User: A tyrosine flanked by acidic residues marks this largely helical site on a barstar family protein from Chitinibacter. The binder is an antibody Fv, numbered sequentially along each chain.

Target: MPSHTTLTLCQVHSLAELYQQIGAQIPADEAFGHNLDGLYDLLANNLAGPVQLNWPDFTQASQHLNPHELSAIENLLHEISSERADFSLQLK

Starting design: VH: EVKLVESGGGLVKPGGSLKLSCTASGISLENAYMSWVRQIPEKRLEWVASIKSESDINYPDSVKGRFTISRDNVRNILYLQMSSLRSEDTALYYCARMGNQGYWGQGTLVTVSS VL: DIVMTQAAFSNPVTLGTSASISCRSTKSLLGGYRRILLYWYLQKPGQSPQLLIYQASRRASGVPDRFSSSGSGTDFTLRISRVEAEDVGVYYCAQGVDSVYTFGGGTKLEIK

Co-folded model of the target and the binder:
């Protein structure tokens, strides 16, 4: 199954907004819990690959997300990239 | 199609050194959770090195200080530098991608014998 | 260190029936994001290991649904319904807590 999922995050002002942006870009039947555990499960296990996640204004996210929140998301995304060969990540 | 191909095995005397290579295609090794796992034929699998990031590299006590895992992200090659080799290091060495998608190469044989 | 324990042989099974393979760890395998970091591999004769189950209960891509796994904490079971001749081999459980791997000794599936 060579389908693609491309997710783009932009102007993220809160974790809630991050979850909403991702939720708007996935198939309707792939609902997930709006928390870190649910996001992990969606991105690591439930989305069919390949998956590309782009966050072109990632470095500006620190203006809106506290350091713990930003670190938690960054760690989650890198964990998924390390475990899932068809997941690619662009944080700019 | 993901493919992992090991090379660099061979016969070496105790105390010697050897560097194994694993060439990856179909996936990028950058940020990949990669491991070296060895197996004496008909015996247990034994993990000997893992790299998850440059700051998350692990070895069991049996090889710590003697083996070094590394990777070249430009050439997409995983390495295992082995030194101070002992007869008990004789095994088939597999390159493996760990986690949710388990890919293994076919292995490269290392024989440590006088 | 976490020790993974398996019996060396399964109870012999007749083709078409079910088999169960047990694995026990000396510590809980619960990791981040509520994952249970328990993996099952099959090594068929003359082949490299292949991943069957990850995170204790999820089938790897291409693995038939007759393979399932259950368990929590320290006790895990791989179940194979409708055993086929191609299922012959050695089944390994493995744990991945803290990016450290430990393999069980392997359980050889026997057909009678």
């Amino acid at each position: 199954m060579p389908s693609h999922t491309t997710l783009t995050l932009c102007q993220v002002h809160s974790l809630a907004e991050l979850y909403q942006q991702i939720g708007a870009q996935i198939p309707a039947d792939e609902a997930f819990g709006h928390n870190l555990d649910g996001l992990y499960d969606l991105l690591a296990n439930n989305l069919a690959g390949p998956v590309q996640l782009n966050w072109p204004d990632f470095t500006q996210a620190s203006q809106h997300l506290n350091p713990h929140e930003l670190s938690a998301i960054e760690n989650l995304l890198h964990e998924i990239s390390s475990e899932r060969a068809d997941f690619s990540l662009q944080l700019k | 199609e993901v493919k992992l191909v090991e090379s660099g095995g061979g016969l070496v005397k105790p105390g010697g050194s050897l560097k194994l290579s694993c060439t990856a295609s179909g996936i990028s090794l950058e940020n990949a959770y990669m491991s070296w796992v060895r197996q004496i034929p008909e015996k247990r699998l034994e993990w000997v090195a893992s790299i998850k990031s440059e700051s998350d590299i692990n070895y069991p006590d049996s090889v710590k200080g003697r083996f070094t895992i590394s990777r070249d992200n430009v050439r997409n090659i995983l390495y295992l530098q082995m030194s101070s080799l002992r007869s008990e290091d004789t095994a088939l060495y597999y390159c493996a991608r760990m986690g949710n998608q388990g890919y293994w190469g076919q292995g490269t044989l290392v024989t440590v014998s006088s | 260190d976490i020790v993974m324990t398996q019996a060396a042989f399964s109870n012999p099974v007749t083709l078409g029936t079910s088999a169960s393979i047990s694995c026990r760890s000396t510590k809980s395998l619960l990791g981040g994001y509520r994952r249970i970091l328990l993996y099952w591999y099959l090594q068929k004769p003359g082949q490299s290991p292949q991943l069957l189950i990850y995170q204790a209960s999820r089938r790897a891509s291409g693995v038939p649904d007759r393979f399932s796994s259950s368990g929590s904490g320290t006790d895990f079971t791989l179940r194979i319904s409708r055993v086929e001749a191609e299922d012959v081999g050695v089944y390994y459980c493995a744990q991945g807590v803290d990016s450290v791997y430990t393999f069980g000794g392997g359980t050889k599936l026997e057909i009678k």

How do they meet?

Reply: All structures and outcomes here are model predictions, with nothing measured. The light chain surrounds that tyrosine, target Tyr40, and forms salt bridges to target Asp41, Glu79 and Glu83. The heavy chain mostly hydrogen-bonds to the target backbone from Ser81 to Ala85, where a helix ends.

User: The first trial changes heavy-chain Glu54 to Leu, in CDR-H2, where the glutamate has no lasting target contact. What happens?

Reply: It is expected to help, and becomes the reference, the design to beat. Leucine makes no lasting contact either, and heavy-chain Lys52 and Gln101 lose some packing, so the contacts don't explain the gain.

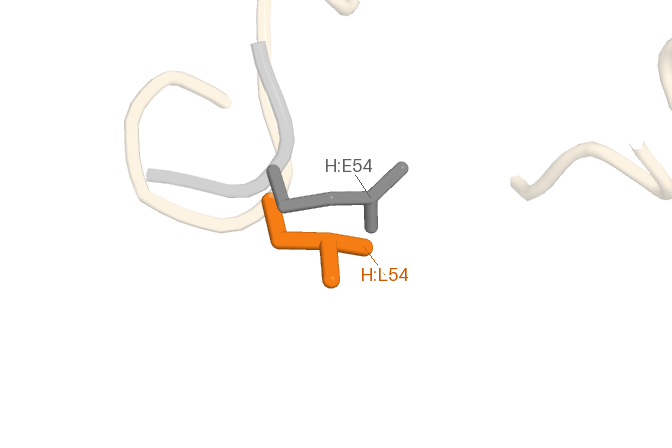
Heavy-chain Glu54 to Leu, old side chain gray and new orange, with no target residue (blue in close-ups) near enough to draw. These views use one predicted model apiece and draw its polar contacts as dashes; the discussion ignores those that don't recur across predictions.

User: Next come heavy-chain Tyr33 to Trp, heavy-chain Asn100 to Leu and light-chain Gly32 to Arg. The first two bond backbone to backbone with target Ser82 and Glu83 respectively; the glycine has no stable partner.

Reply: This is expected to be a far weaker binder. No reliable bound structure emerges, and no single change can be blamed.

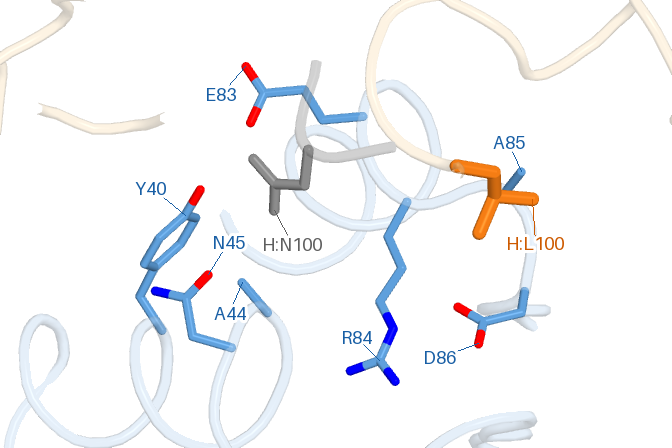
Heavy-chain Asn100 to Leu, overlaid on the earlier pose near target Ala44, Glu83 and Arg84.

User: What about heavy-chain Ile27 to Pro, heavy-chain Lys52 to Asn and light-chain Arg58 to Gln? The isoleucine grazes target Ala85, while the lysine and arginine pair with target Glu79 and Asp41.

Reply: Together they are expected to hurt badly, leaving the antibody's placement uncertain. Lost salt bridges could be responsible, as could proline distorting CDR-H1.

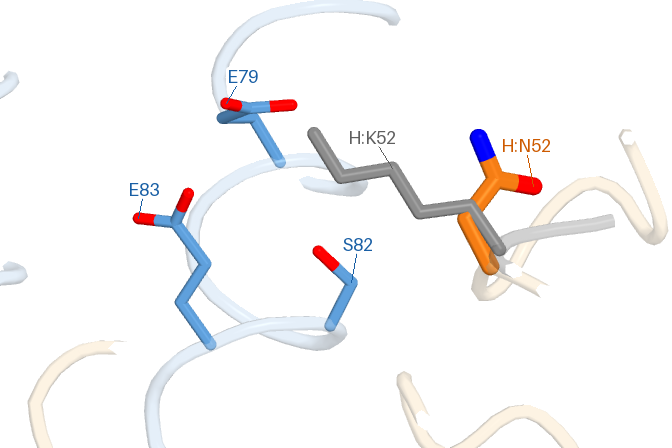
Heavy-chain Lys52 to Asn, overlaid on the earlier pose near target Glu79, Ser82 and Glu83.

User: And heavy-chain Tyr33 to Ser, with light-chain Tyr33 to Ile and Arg58 to Thr? On the target, the first rests against Ser82, the second against Tyr40 and Leu76, and the third reaches Asp41, Asn45 and Asn46.

Reply: A much weaker binder is expected, with no dependable complex. All three side chains shrink, which may strip away too much contact surface.

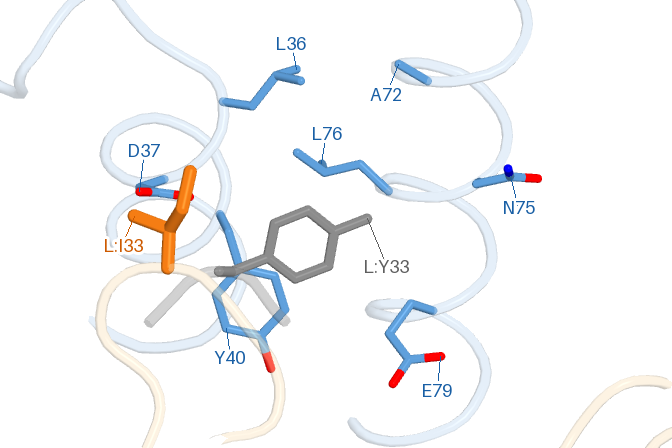
Light-chain Tyr33 to Ile, overlaid on the earlier pose near target Leu36, Tyr40 and Leu76.

User: How does heavy-chain Asn100 to Leu fare alone? This CDR-H3 residue makes the backbone bond to target Glu83.

Reply: It is expected to hurt greatly, and the binding geometry becomes unclear. Leucine can form the same backbone bond, so that contact doesn't explain the loss.

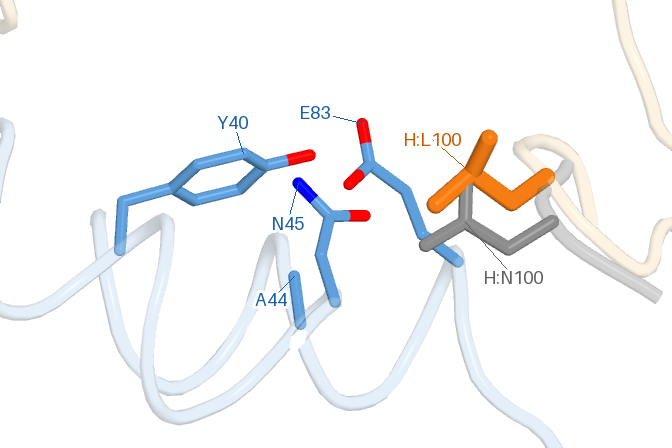
Heavy-chain Asn100 to Leu, with target Tyr40, Ala44, Asn45 and Glu83.

User: The next trial combines light-chain Gly32 to Arg, Arg35 to Lys and Arg58 to Tyr. The glycine lacks a partner, Arg35 engages target Tyr40, Glu79 and Glu83, and Arg58 meets target Asp41, Asn45 and Asn46.

Reply: This is expected to be a stronger binder, and all three changes enter the reference. Light-chain Arg32 gains a salt bridge to target Glu79, while the lysine keeps both glutamate bridges and the Tyr40 contacts. Light-chain Tyr58 hydrogen-bonds to target Asp41 and lies against Asn45. Gathering positive charge near the glutamates may help, but no change is isolated here.

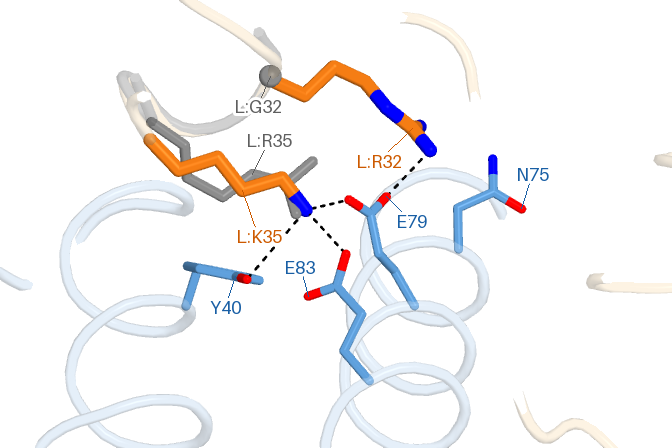
Light-chain Arg35 to Lys and Gly32 to Arg, with target Tyr40, Asn75, Glu79 and Glu83.

User: What about light-chain Lys35 to Leu, at that CDR-L1 contact with target Tyr40, Glu79 and Glu83?

Reply: The change is expected to hurt severely, with no trustworthy bound arrangement. Leucine offers neither charge nor a side-chain hydrogen bond, which probably leaves the two acids poorly compensated.

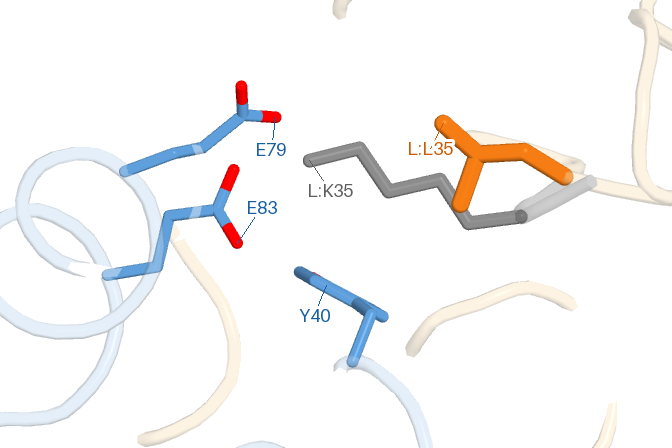
Light-chain Lys35 to Leu, overlaid on the earlier pose near target Tyr40, Glu79 and Glu83.

User: And light-chain Arg32 to Ser, where the arginine pairs with target Glu79?

Reply: Binding is expected to stay about the same, and the reference keeps arginine. Serine holds no lasting contact, while heavy-chain Lys52 and Asn100 gain packing against target Ser82 and Arg84. This salt bridge seems dispensable, perhaps because light-chain Lys35 already serves that glutamate.

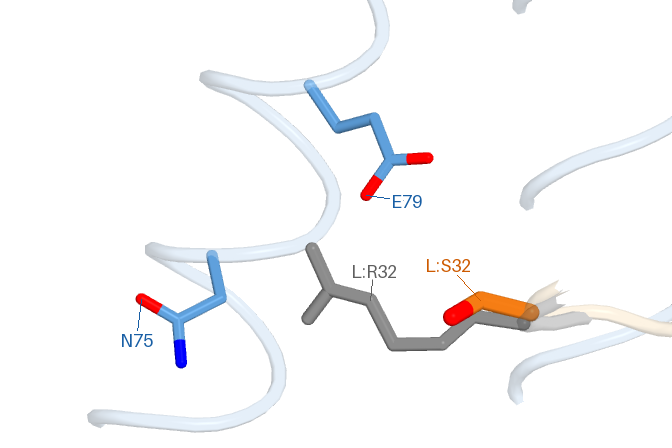
Light-chain Arg32 to Ser, with target Asn75 and Glu79.

User: Next is light-chain Tyr33 to Asn. In the reference, its ring lies against target Leu36, Tyr40 and Leu76.

Reply: That is expected to be a far weaker binder, and it cannot be placed reliably. Small, polar asparagine probably cannot cover this hydrophobic patch.

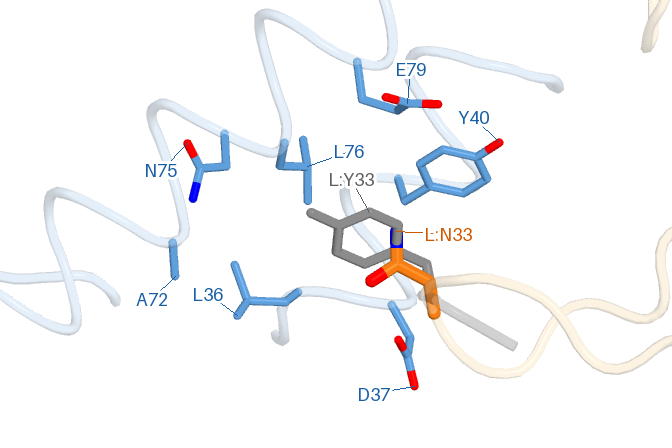
Light-chain Tyr33 to Asn, with target Leu36, Tyr40 and Leu76.

User: What of heavy-chain Gly99 to Ser, where CDR-H3 just brushes target Glu83?

Reply: It is expected to hurt. Serine presses against Glu83 and bonds to its backbone, and other contacts appear, but heavy-chain Gln101 loses its bond to the target Ala85 backbone. The added side chain may nudge the loop out of position.

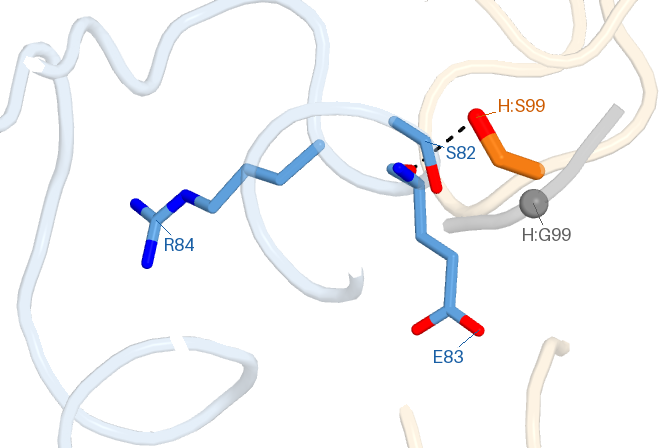
Heavy-chain Gly99 to Ser, with target Ser82, Glu83 and Arg84.

User: Consider heavy-chain Ser53 to Asp and Gln101 to Asp, plus light-chain Lys35 to Arg. The serine has no regular partner, the glutamine bonds to target Ala85 and Asp86, and the lysine holds target Tyr40, Glu79 and Glu83.

Reply: A weaker binder is expected. Arginine reproduces the lysine's contacts, but heavy-chain Asp101 retains only the Ala85 backbone bond. Repulsion from target Asp86 is plausible, though this trial cannot separate the changes.

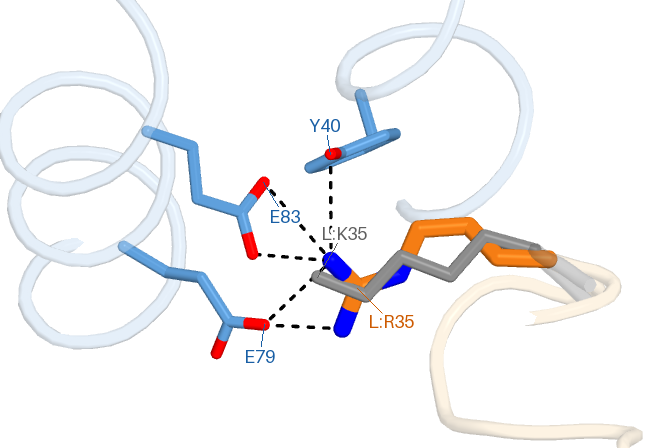
Light-chain Lys35 to Arg, with target Tyr40, Glu79 and Glu83.

User: And heavy-chain Tyr33 to Met, where CDR-H1 rests on target Ser82 and bonds to its backbone?

Reply: This is expected to hurt. The backbone bond survives, but the packing goes, as does the hydrogen bond from light-chain Lys35 to target Tyr40. A flat ring may seat here better than a flexible chain.

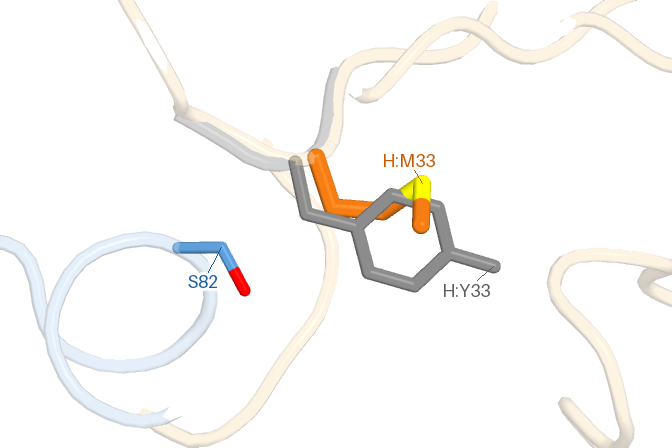
Heavy-chain Tyr33 to Met, with target Ser82.

User: How about heavy-chain Asn100 to Asp? The asparagine now bonds to the backbones of target Ala44 and Glu83.

Reply: The variant is expected to be a weaker binder. Aspartate keeps the Glu83 bond and touches target Arg84, but loses Ala44 and sits near target Asp86. Like charges probably repel, which may be why heavy-chain Gln101 also loses its bond to target Ala85.

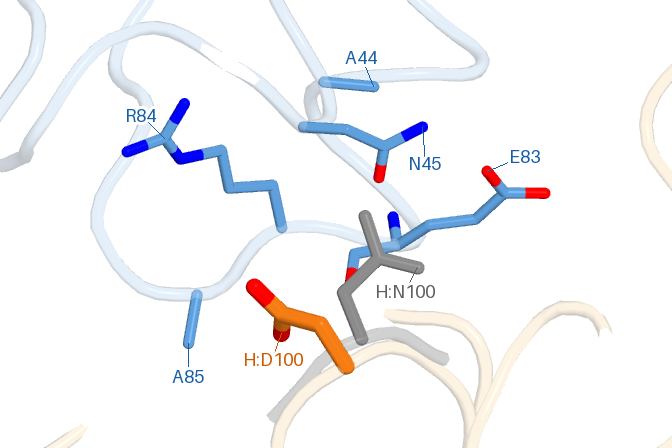
Heavy-chain Asn100 to Asp, with target Ala44, Glu83, Arg84 and Ala85.

User: Another trial joins heavy-chain Ser53 to Asp, Asn100 to Leu and Gln101 to Asp. The serine is unpartnered, the asparagine holds target Ala44 and Glu83, and the glutamine holds target Ala85 and Asp86.

Reply: The combination is expected to hurt greatly, and yields no credible complex. Altering neighbouring hydrogen-bonding residues may unseat CDR-H3, but each change's share is unknown.

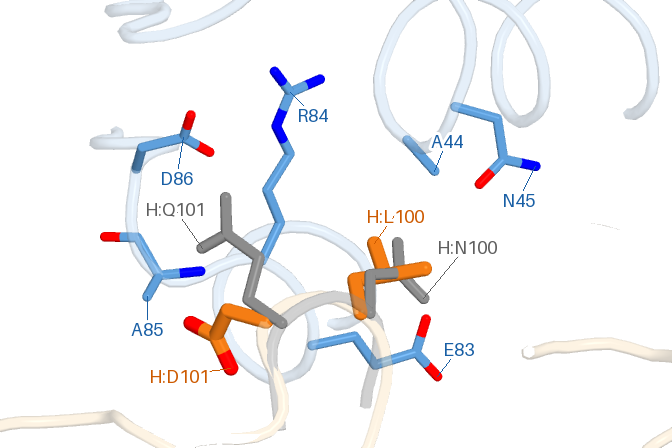
Heavy-chain Asn100 to Leu and Gln101 to Asp, overlaid on the earlier pose near target Ala44, Glu83, Ala85 and Asp86.

User: What about heavy-chain Tyr33 to Trp and Asn100 to Leu, with light-chain Arg34 to Ser? On the target, the tyrosine meets Ser82, the asparagine Ala44 and Glu83, and the arginine Asp37.

Reply: Little difference in binding is expected, so the reference stands. Tryptophan preserves the Ser82 contacts, and serine hydrogen-bonds to Asp37. Leucine keeps the backbone bond and nestles against target Ala44, Glu83 and Arg84. Its effect apparently depends on the surrounding sequence, though what accommodates it here is unclear.

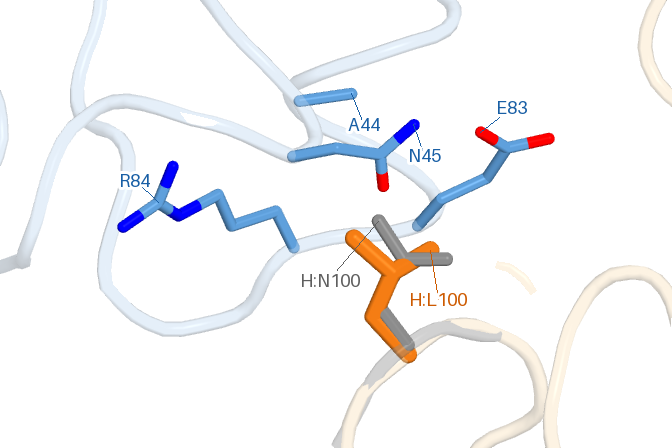
Heavy-chain Asn100 to Leu, with target Ala44, Asn45, Glu83 and Arg84.

User: Which design is best overall?

Reply: The one carrying heavy-chain Glu54 to Leu and light-chain Gly32 to Arg, Arg35 to Lys and Arg58 to Tyr. It is expected to be a far stronger binder than the start, with moderate confidence in its modelled interface.

Final design: VH: EVKLVESGGGLVKPGGSLKLSCTASGISLENAYMSWVRQIPEKRLEWVASIKSLSDINYPDSVKGRFTISRDNVRNILYLQMSSLRSEDTALYYCARMGNQGYWGQGTLVTVSS VL: DIVMTQAAFSNPVTLGTSASISCRSTKSLLGRYRKILLYWYLQKPGQSPQLLIYQASYRASGVPDRFSSSGSGTDFTLRISRVEAEDVGVYYCAQGVDSVYTFGGGTKLEIK

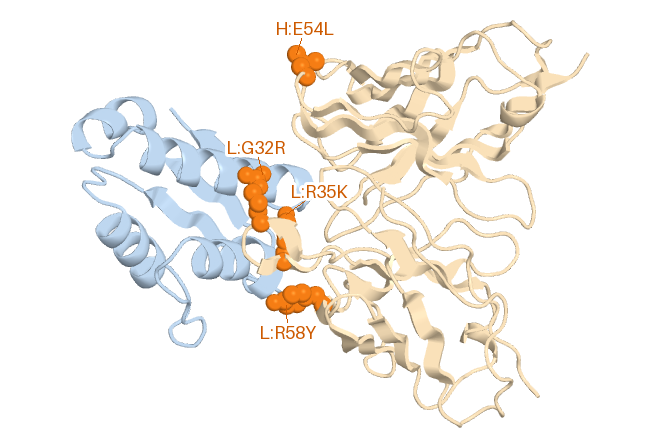
The final complex, target pale blue and binder pale orange, with side chains that differ from the start as orange spheres.

User: What does this target want from a binder?

Reply: The predictions favor a positive side chain at light-chain 35, reaching target Tyr40, Glu79 and Glu83, and aromatic rings at light-chain 33, over the hydrophobic patch, and heavy-chain 33, against target Ser82. Light-chain Gln55 and Tyr58 supply hydrogen bonds around target Tyr40, Asp41 and Asn45, while charge at light-chain 32 looks optional.

At the helix end, they favor a small heavy-chain Gly99, with Arg97, Asn100 and Gln101 bonding to the target backbone. They disfavor acids near target Asp86, loss of either position 33 ring and a hydrophobic replacement for light-chain Lys35. Leucine at heavy-chain 100 is risky, tolerated in just one combination tried.